Learning to refine a nanobody against a ferredoxin

The target is a 2Fe-2S ferredoxin from Bacteroidota, possibly a single domain of it: MRELHDTCPWVIMICEGSKCSRLQKDLRRTFKSELKERGLKREVELVEMECTSRCKQGPVIAIQPANLWLGEVRETNVPQIIDEMFREEPA

The starting nanobody, numbered sequentially rather than by an antibody scheme, is: QVQLVESGGGLVQPRGSLRLSCAASGFTGSFFAMSWYRQAPGKEREMVSTIIFIRDRTNYSDSVKGRFTISRDNAKNTVYLHMNSLKPEDTAVYYCNARILFQNPWGQGTQVTVSS

The predicted pose of the binder on its target:
């Protein structure tokens, strides 16, 4: 096996459940657009993850390496999430 | 529930050195950032140093550049402030602050006194 080196420091895992597929695709598209607009495409890798049995709390994402799990995530939350991930000044 | 505990404060002579520690518990992942702040009597709380955990990017206020170093221990969820060439104006309560997305927990503070 071989270590890969061309990797992002952040990974956002977006839950892909069969009943939530439209919402998850819309959410993924919004994350991708916001990251592009901010010049952050090399800082965050977006990945799809299989259903985690949290569909009632969906849409679900996980932010790594923070090990943060968020439910009920909407497209309107995306700018704030990215702002907090990359904010260099304390609140 | 995340808790931050500072330690390592004390009384030190001018041009002395001190190491502060900030230990975090109740969190299993990586923080986005951790910072040291200080507040002297009658003054506003001010940022001293910040470390952004991804790629260990560090920032310092102008008043401490070249004298203070922030670092972390990945194995212990602990952040350090190495203070060298201490001056009486560094006398303050030093606070640790962490950023976990929308949460910004604070420690209780540790007193640093630099006497002449």
């Amino acid at each position: 096996m071989r270590e890969l080196h061309d990797t992002c420091p952040w990974v956002i895992m977006i839950c892909e459940g069969s009943k939530c597929s439209r919402l998850q695709k819309d959410l993924r598209r919004t994350f991708k657009s916001e990251l592009k607009e901010r010049g952050l495409k090399r800082e965050v890798e977006l990945v799809e993850m299989e259903c985690t049995s949290r569909c009632k709390q969906g849409p679900v994402i996980a932010i790594q390496p923070a090990n943060l799990w968020l439910g009920e995530v909407r497209e309107t939350n995306v700018p704030q999430i990215i702002d907090e991930m990359f904010r260099e000044e304390p609140a | 529930q995340v808790q931050l505990v500072e330690s390592g404060g004390g009384l030190v002579q001018p041009r002395g050195s001190l190491r502060l520690s900030c230990a975090a518990s109740g969190f299993t992942g990586s923080f986005f950032a951790m910072s040291w702040y200080r507040q002297a009597p009658g003054k506003e709380r001010e940022m001293v140093s910040t470390i952004i955990f991804i790629r260990d990017r560090t920032n310092y206020s102008d008043s401490v550049k070249g004298r203070f170093t922030i670092s972390r221990d990945n194995a212990k969820n602990t952040v350090y402030l190495h203070m060298n060439s201490l001056k009486p104006e560094d006398t303050a309560v030093y606070y640790c602050n962490a950023r976990i997305l929308f949460q910004n927990p604070w420690g209780q503070g540790t007193q640093v006194t630099v006497s002449s």

All structures and changes in binding described here are predictions, not measurements.

Problem: The first step is R99Y, in the binder's CDR3. How does tyrosine fare in place of arginine?

Solution: It is predicted to be very harmful. The binder's R99 lies against target R87 and hydrogen-bonds to the backbone of target E84 and R87. Tyrosine probably cannot reproduce the several hydrogen bonds that an arginine tip offers, and the variant has no reliable placement on the target. The starting design remains the reference, the design each new variant is built from and compared with.

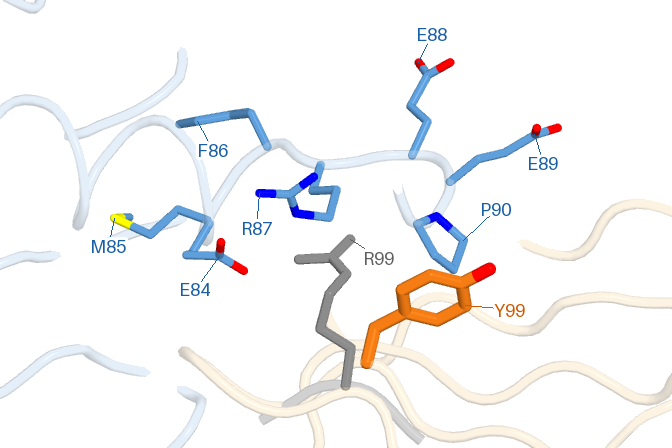
R99Y near target E84, R87 and E89, with the old side chain gray, the new one orange and target residues blue. Here and below, any dashes link polar atoms that lie close in one sampled model; the text counts only contacts that most of the models share.

Problem: What happens when I54V removes one carbon from a CDR2 side chain?

Solution: The modelled interaction gets stronger. Isoleucine rests on target W10 alone, whereas valine meets target W10, M85 and F86, and the neighboring binder residue R55 also reaches F86. The smaller side chain may let the loop settle against more of this hydrophobic surface. I54V joins the reference.

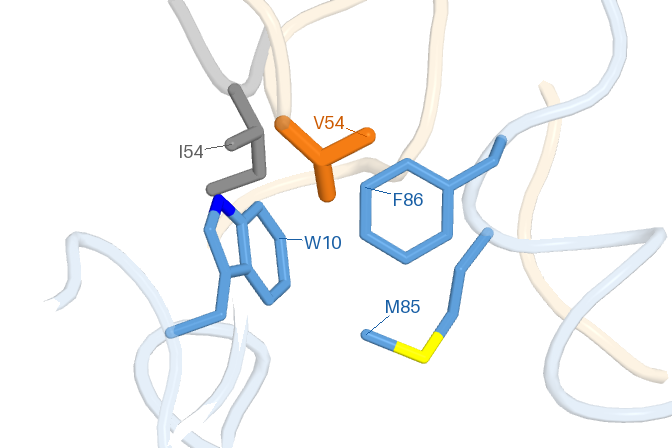
I54V with target W10, M85 and F86, the old binder overlaid on the new pose.

Problem: F32Y adds a hydroxyl to a ring in CDR1. What is the effect?

Solution: It is predicted to impair binding severely. The binder's F32 sits among target W10, I63, E84 and M85, a largely nonpolar setting where a hydroxyl may lack room or a good partner. No dependable complex emerges with tyrosine, and phenylalanine stays.

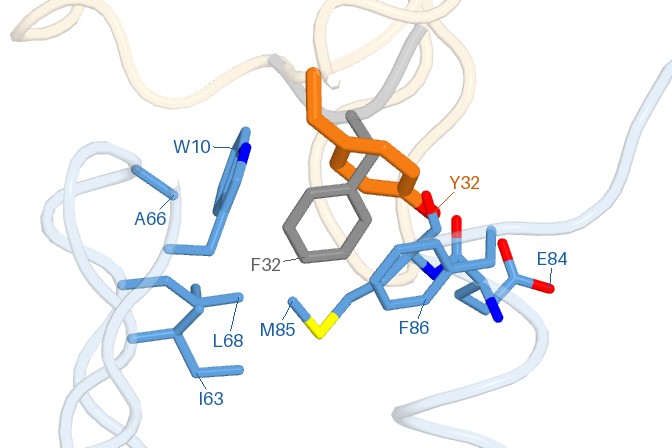
F32Y overlaid on the earlier pose, among target residues including W10, I63, E84 and M85.

Problem: How does I52K, which brings a positive charge into CDR2, compare with the reference?

Solution: It is inferior by the score. Isoleucine lies against target E88, and lysine turns that contact into a salt bridge. However, binder S30 shifts its packing and backbone hydrogen bond from target P65 to A66, binder F32 also picks up A66, and binder T28 loses its hydrogen bond to target N67. The new charge pair apparently does not repay this rearrangement, so I52 is retained.

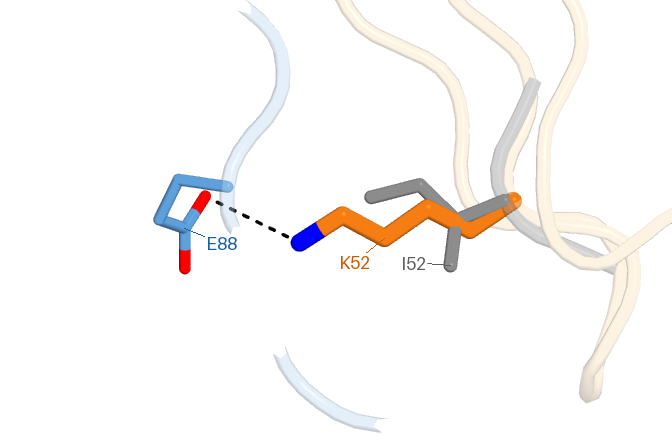
I52K beside target E88, the old binder overlaid on the new pose.

Problem: In CDR3, L101H exchanges an aliphatic side chain for a polar ring. What follows?

Solution: The predicted effect is strongly negative. Leucine covers target L68, L70, I81 and E84, three of them hydrophobic, and histidine is probably too polar and too flat for that patch. Its own contacts cannot be trusted because the binding position becomes uncertain. The reference keeps L101.

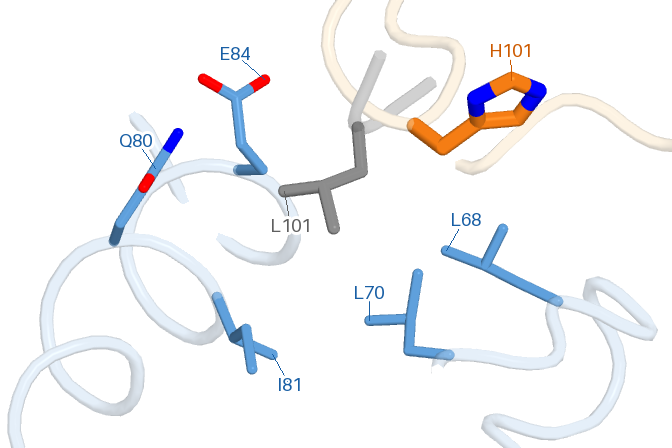
L101H facing target L68, L70, Q80, I81 and E84.

Problem: This step combines S30T in CDR1 with V54P, D56G and R57K in CDR2. How does the set perform?

Solution: It is predicted to improve binding. Threonine preserves the backbone hydrogen bond to target P65, and lysine preserves the salt bridge to target E88. Proline keeps target W10 and trades M85 and F86 for P9, while position 56 has no lasting contact before or after. Elsewhere, binder R55 moves from target F86 to P9, binder F32 exchanges target E84 for A66, binder L101 gains target M85, and binder M47 leaves target A91. Proline and glycine may favor a suitable turn in CDR2, but no single substitution can take the credit. All four enter the reference.

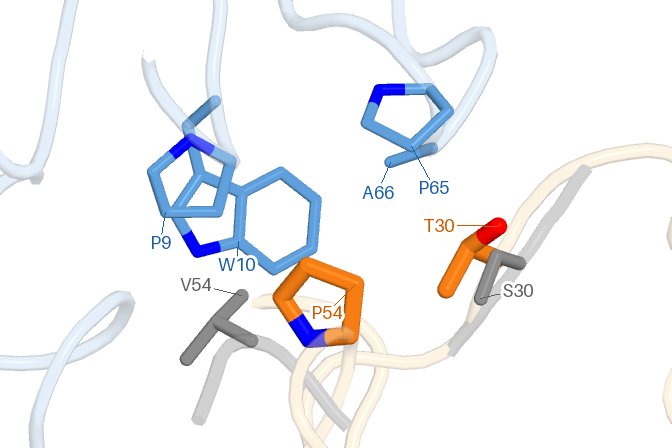
V54P and S30T with target P9, W10, P65 and A66, the old binder overlaid on the new pose.

Problem: What does G29D do by giving a CDR1 glycine an acidic side chain?

Solution: The modelled interaction gets much weaker. G29 only grazes target P65, A66 and N67, yet the aspartate variant finds no convincing fit. There may be too little space beside that target loop, or CDR1 may need glycine's backbone freedom. G29 stays.

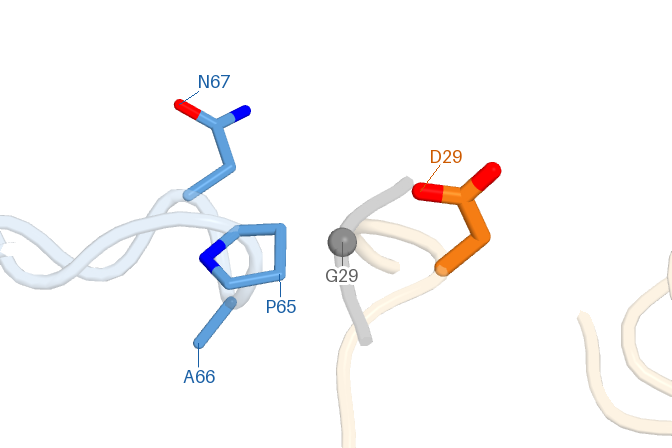
G29D overlaid on the earlier pose, next to target P65, A66 and N67.

Problem: I100E replaces a hydrophobic CDR3 residue with a charged one. Which way does the prediction move?

Solution: The substitution is predicted to be helpful. In the reference, I100 has no persistent target contact, whereas glutamate leans on target L68, presumably through its methylene groups. Binder F27 and F32 also gain L68 as binder L101 gives it up, and F32 regains target E84 while leaving I63 and A66. The benefit may come from this repacking, since the glutamate forms no salt bridge with the target. E100 is carried forward.

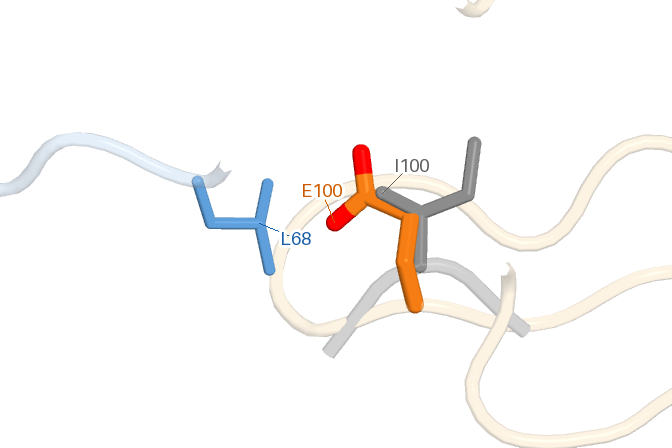
I100E beside target L68.

Problem: How does the design respond to F53L, which removes an aromatic ring from CDR2?

Solution: The variant is superior by the score. Both side chains merely brush target W10, so the contacts do not explain the gain. L53 becomes part of the reference.

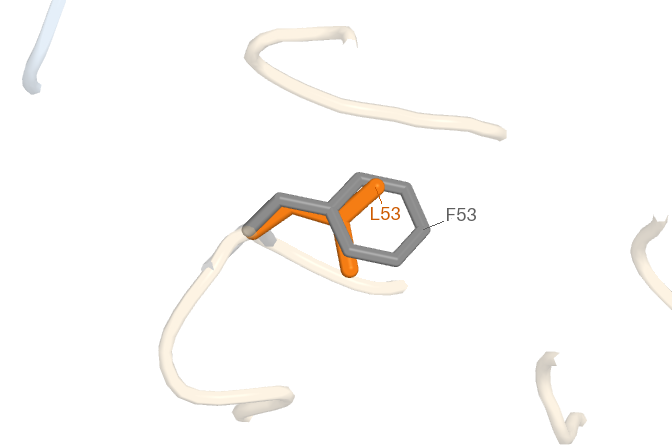
F53L, with no target residue near enough to be drawn.

Problem: T30S in CDR1, with G56D and K57R in CDR2, restores three starting residues, while P54L introduces a leucine. What is the combined result?

Solution: The set is predicted to impair binding greatly. In the reference, binder T30 bonds to target P65, binder K57 pairs with target E88, and binder P54 fits against target P9, W10 and P65. The variant cannot be placed with any certainty. Leucine is a suspect, since the other three residues appear in earlier references, but losing proline and glycine together could also reshape the loop. None of the four is kept.

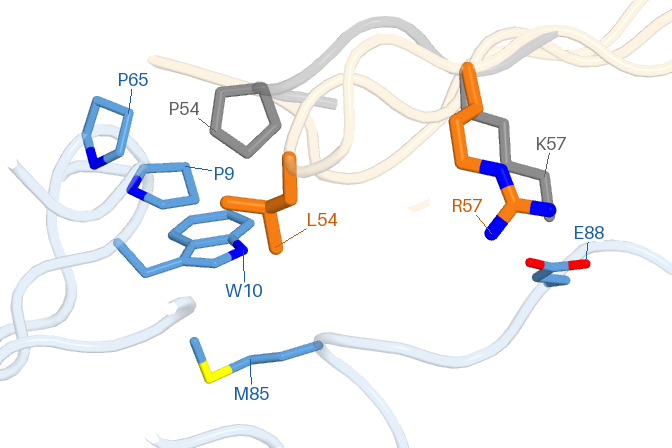
P54L and K57R overlaid on the earlier pose, with target P9, W10, P65, M85 and E88.

Problem: F32L keeps this CDR1 position hydrophobic but makes it aliphatic. How does it fare?

Solution: It is far inferior by the score, with no trustworthy bound structure. Binder F32 now spans target W10, L68, E84 and M85, and leucine probably fills that space less well. Together with the tyrosine result, this suggests a need for a ring without a polar tip. The reference is unchanged.

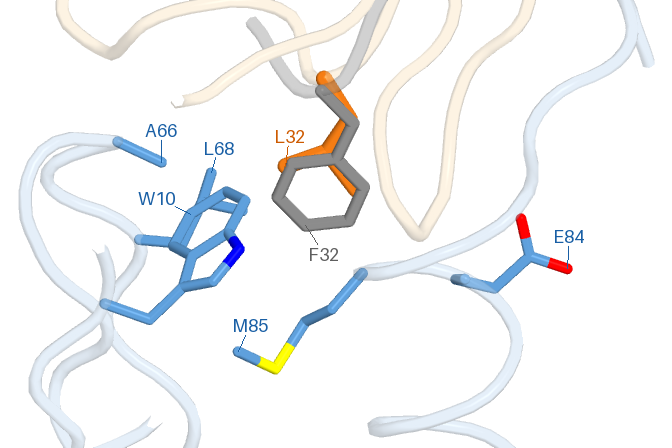
F32L among target W10, A66, L68, E84 and M85.

Problem: What comes of making T30N and F32I in CDR1 together with T50S and L53Q in CDR2?

Solution: The combination is predicted to be very harmful and leaves the binding mode unresolved. It alters the binder residue that bonds to target P65 (T30), the one resting on target E89 (T50) and one skimming target W10 (L53), and it removes the F32 ring. Earlier steps make the ring a plausible cause, though this step does not isolate it. The set is discarded.

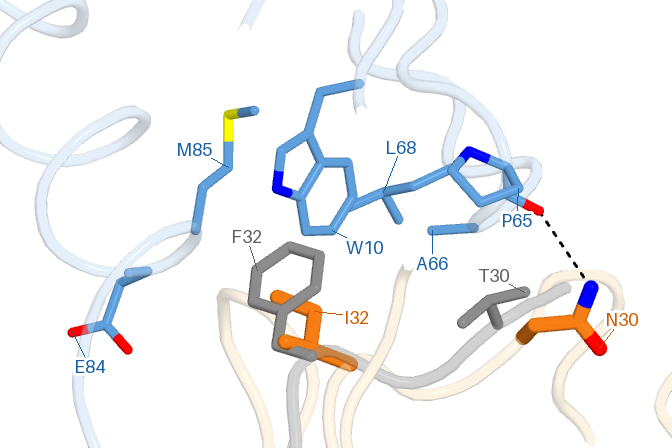
F32I and T30N with target W10, P65, A66, L68, E84 and M85.

Problem: F31T puts a small polar residue in place of another CDR1 phenylalanine. What is the outcome?

Solution: The predicted effect is large and negative, and no credible complex results. Binder F31 has only a glancing contact with target W10, too little to explain this. Its ring may instead support the binder's own loops. F31 is retained.

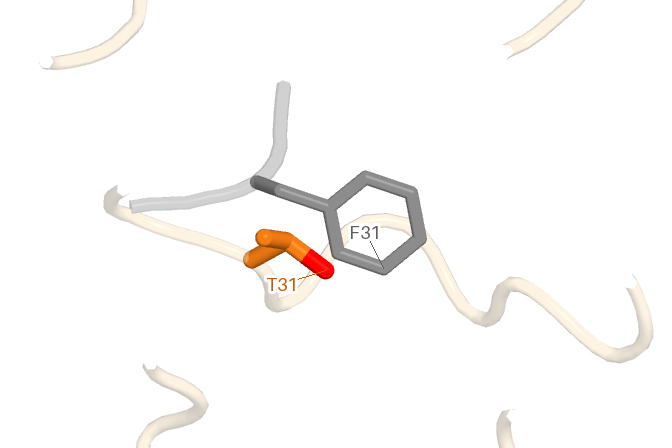
F31T, with no target residue within drawing range.

Problem: This step touches all three loops, with T30I in CDR1, P54T in CDR2, and E100D and F102L in CDR3. How does it compare?

Solution: The modelled interaction becomes far weaker, although the complex is still defined. Binder I30 keeps the backbone bond to target P65. Binder T54 retains target W10, trades P9 and P65 for M85 and F86, and hydrogen-bonds to the M85 backbone. Binder R55 leaves target P9 for F86 and a salt bridge with E88. Binder L102 adds target L68 to its contact with L70, but the shorter D100 hardly reaches L68, and binder F27 and F32 lose it. The losses around target P9 and L68 may outweigh the new polar bonds, though the substitutions cannot be judged separately. The reference stands.

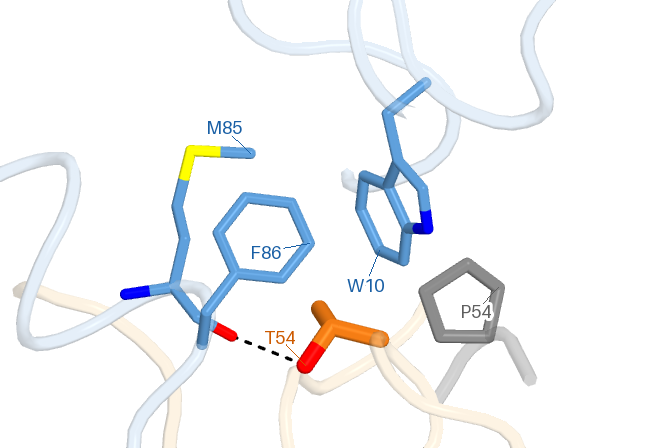
P54T with target W10, M85 and F86, the old binder overlaid on the new pose.

Problem: R99Q in CDR3 removes a charge but keeps a hydrogen-bond donor. What does that do?

Solution: It is predicted to impair binding sharply. Besides its backbone hydrogen bonds, binder R99 now forms salt bridges with target E84 and E89, which seem to outweigh the like charge of nearby target R87. Glutamine, shorter and neutral, cannot form these bridges, and the variant has no assured position. R99 stays.

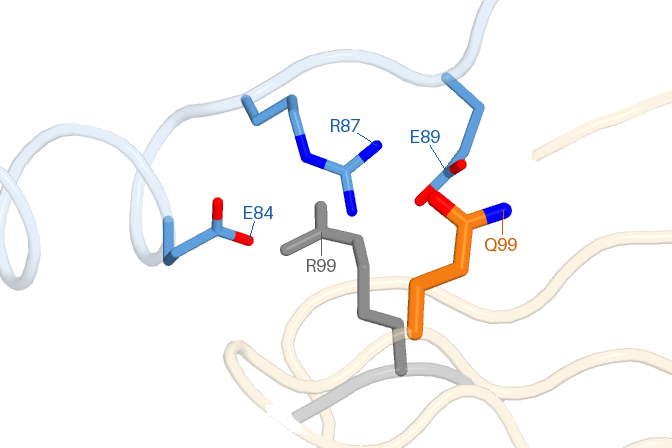
R99Q overlaid on the earlier pose, near target E84, R87 and E89.

Problem: How does R99Y behave when it is made in the CDR3 of the current reference?

Solution: It is again predicted to be very harmful, with no reliable placement. The intervening substitutions apparently do not relieve the need for arginine's bonds to target E84, R87 and E89. The substitution is dropped.

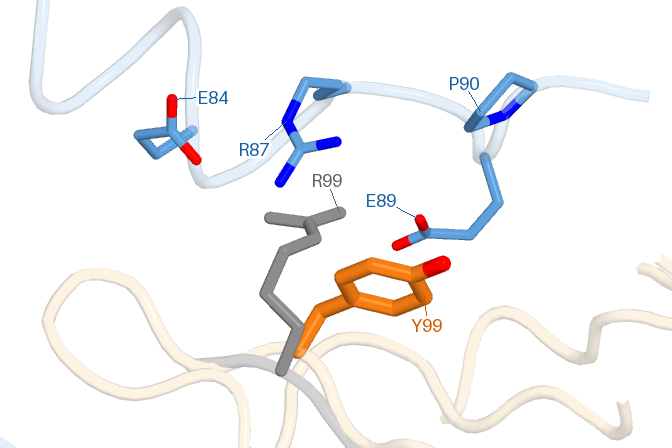
R99Y overlaid on the earlier pose, near target E84, R87, E89 and P90.

The best design overall carries S30T, F53L, I54P (by way of valine), D56G, R57K and I100E. It is far superior to the start by the score, and its interface is predicted with confidence. Its sequence is: QVQLVESGGGLVQPRGSLRLSCAASGFTGTFFAMSWYRQAPGKEREMVSTIILPRGKTNYSDSVKGRFTISRDNAKNTVYLHMNSLKPEDTAVYYCNARELFQNPWGQGTQVTVSS

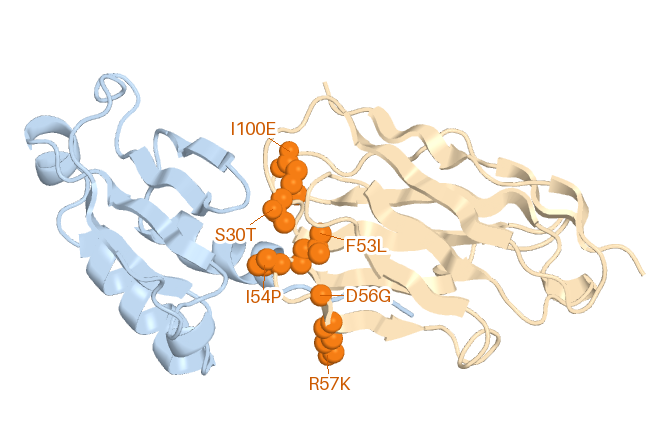
The whole final complex, with the target pale blue, the binder pale orange and side chains that differ from the start as orange spheres.

The predictions favor a binder that covers the target's hydrophobic surface and offers positive charges to the glutamates around it. The hydrophobic part relies on phenylalanine at binder position 32, against target W10, L68 and M85, and leucine at 101, against target L70 and I81. The charged part centers on arginine at 99, which engages both the target backbone and target E84 and E89, while binder R55 and K57 pair with target E43 and E88. Binder T28 and the backbone of T30 add hydrogen bonds to target N67 and P65.

Around these anchors, the predictions favor keeping binder G29, F31 and I52, with leucine at 53, glutamate at 100 and a compact residue at 54, either valine or proline as part of the set containing G56. They disfavor tyrosine or leucine at 32, tyrosine or glutamine at 99, histidine at 101 and lysine at 52, despite its salt bridge. They also disfavor aspartate at 29 and threonine at 31, positions that matter even though they scarcely meet the target.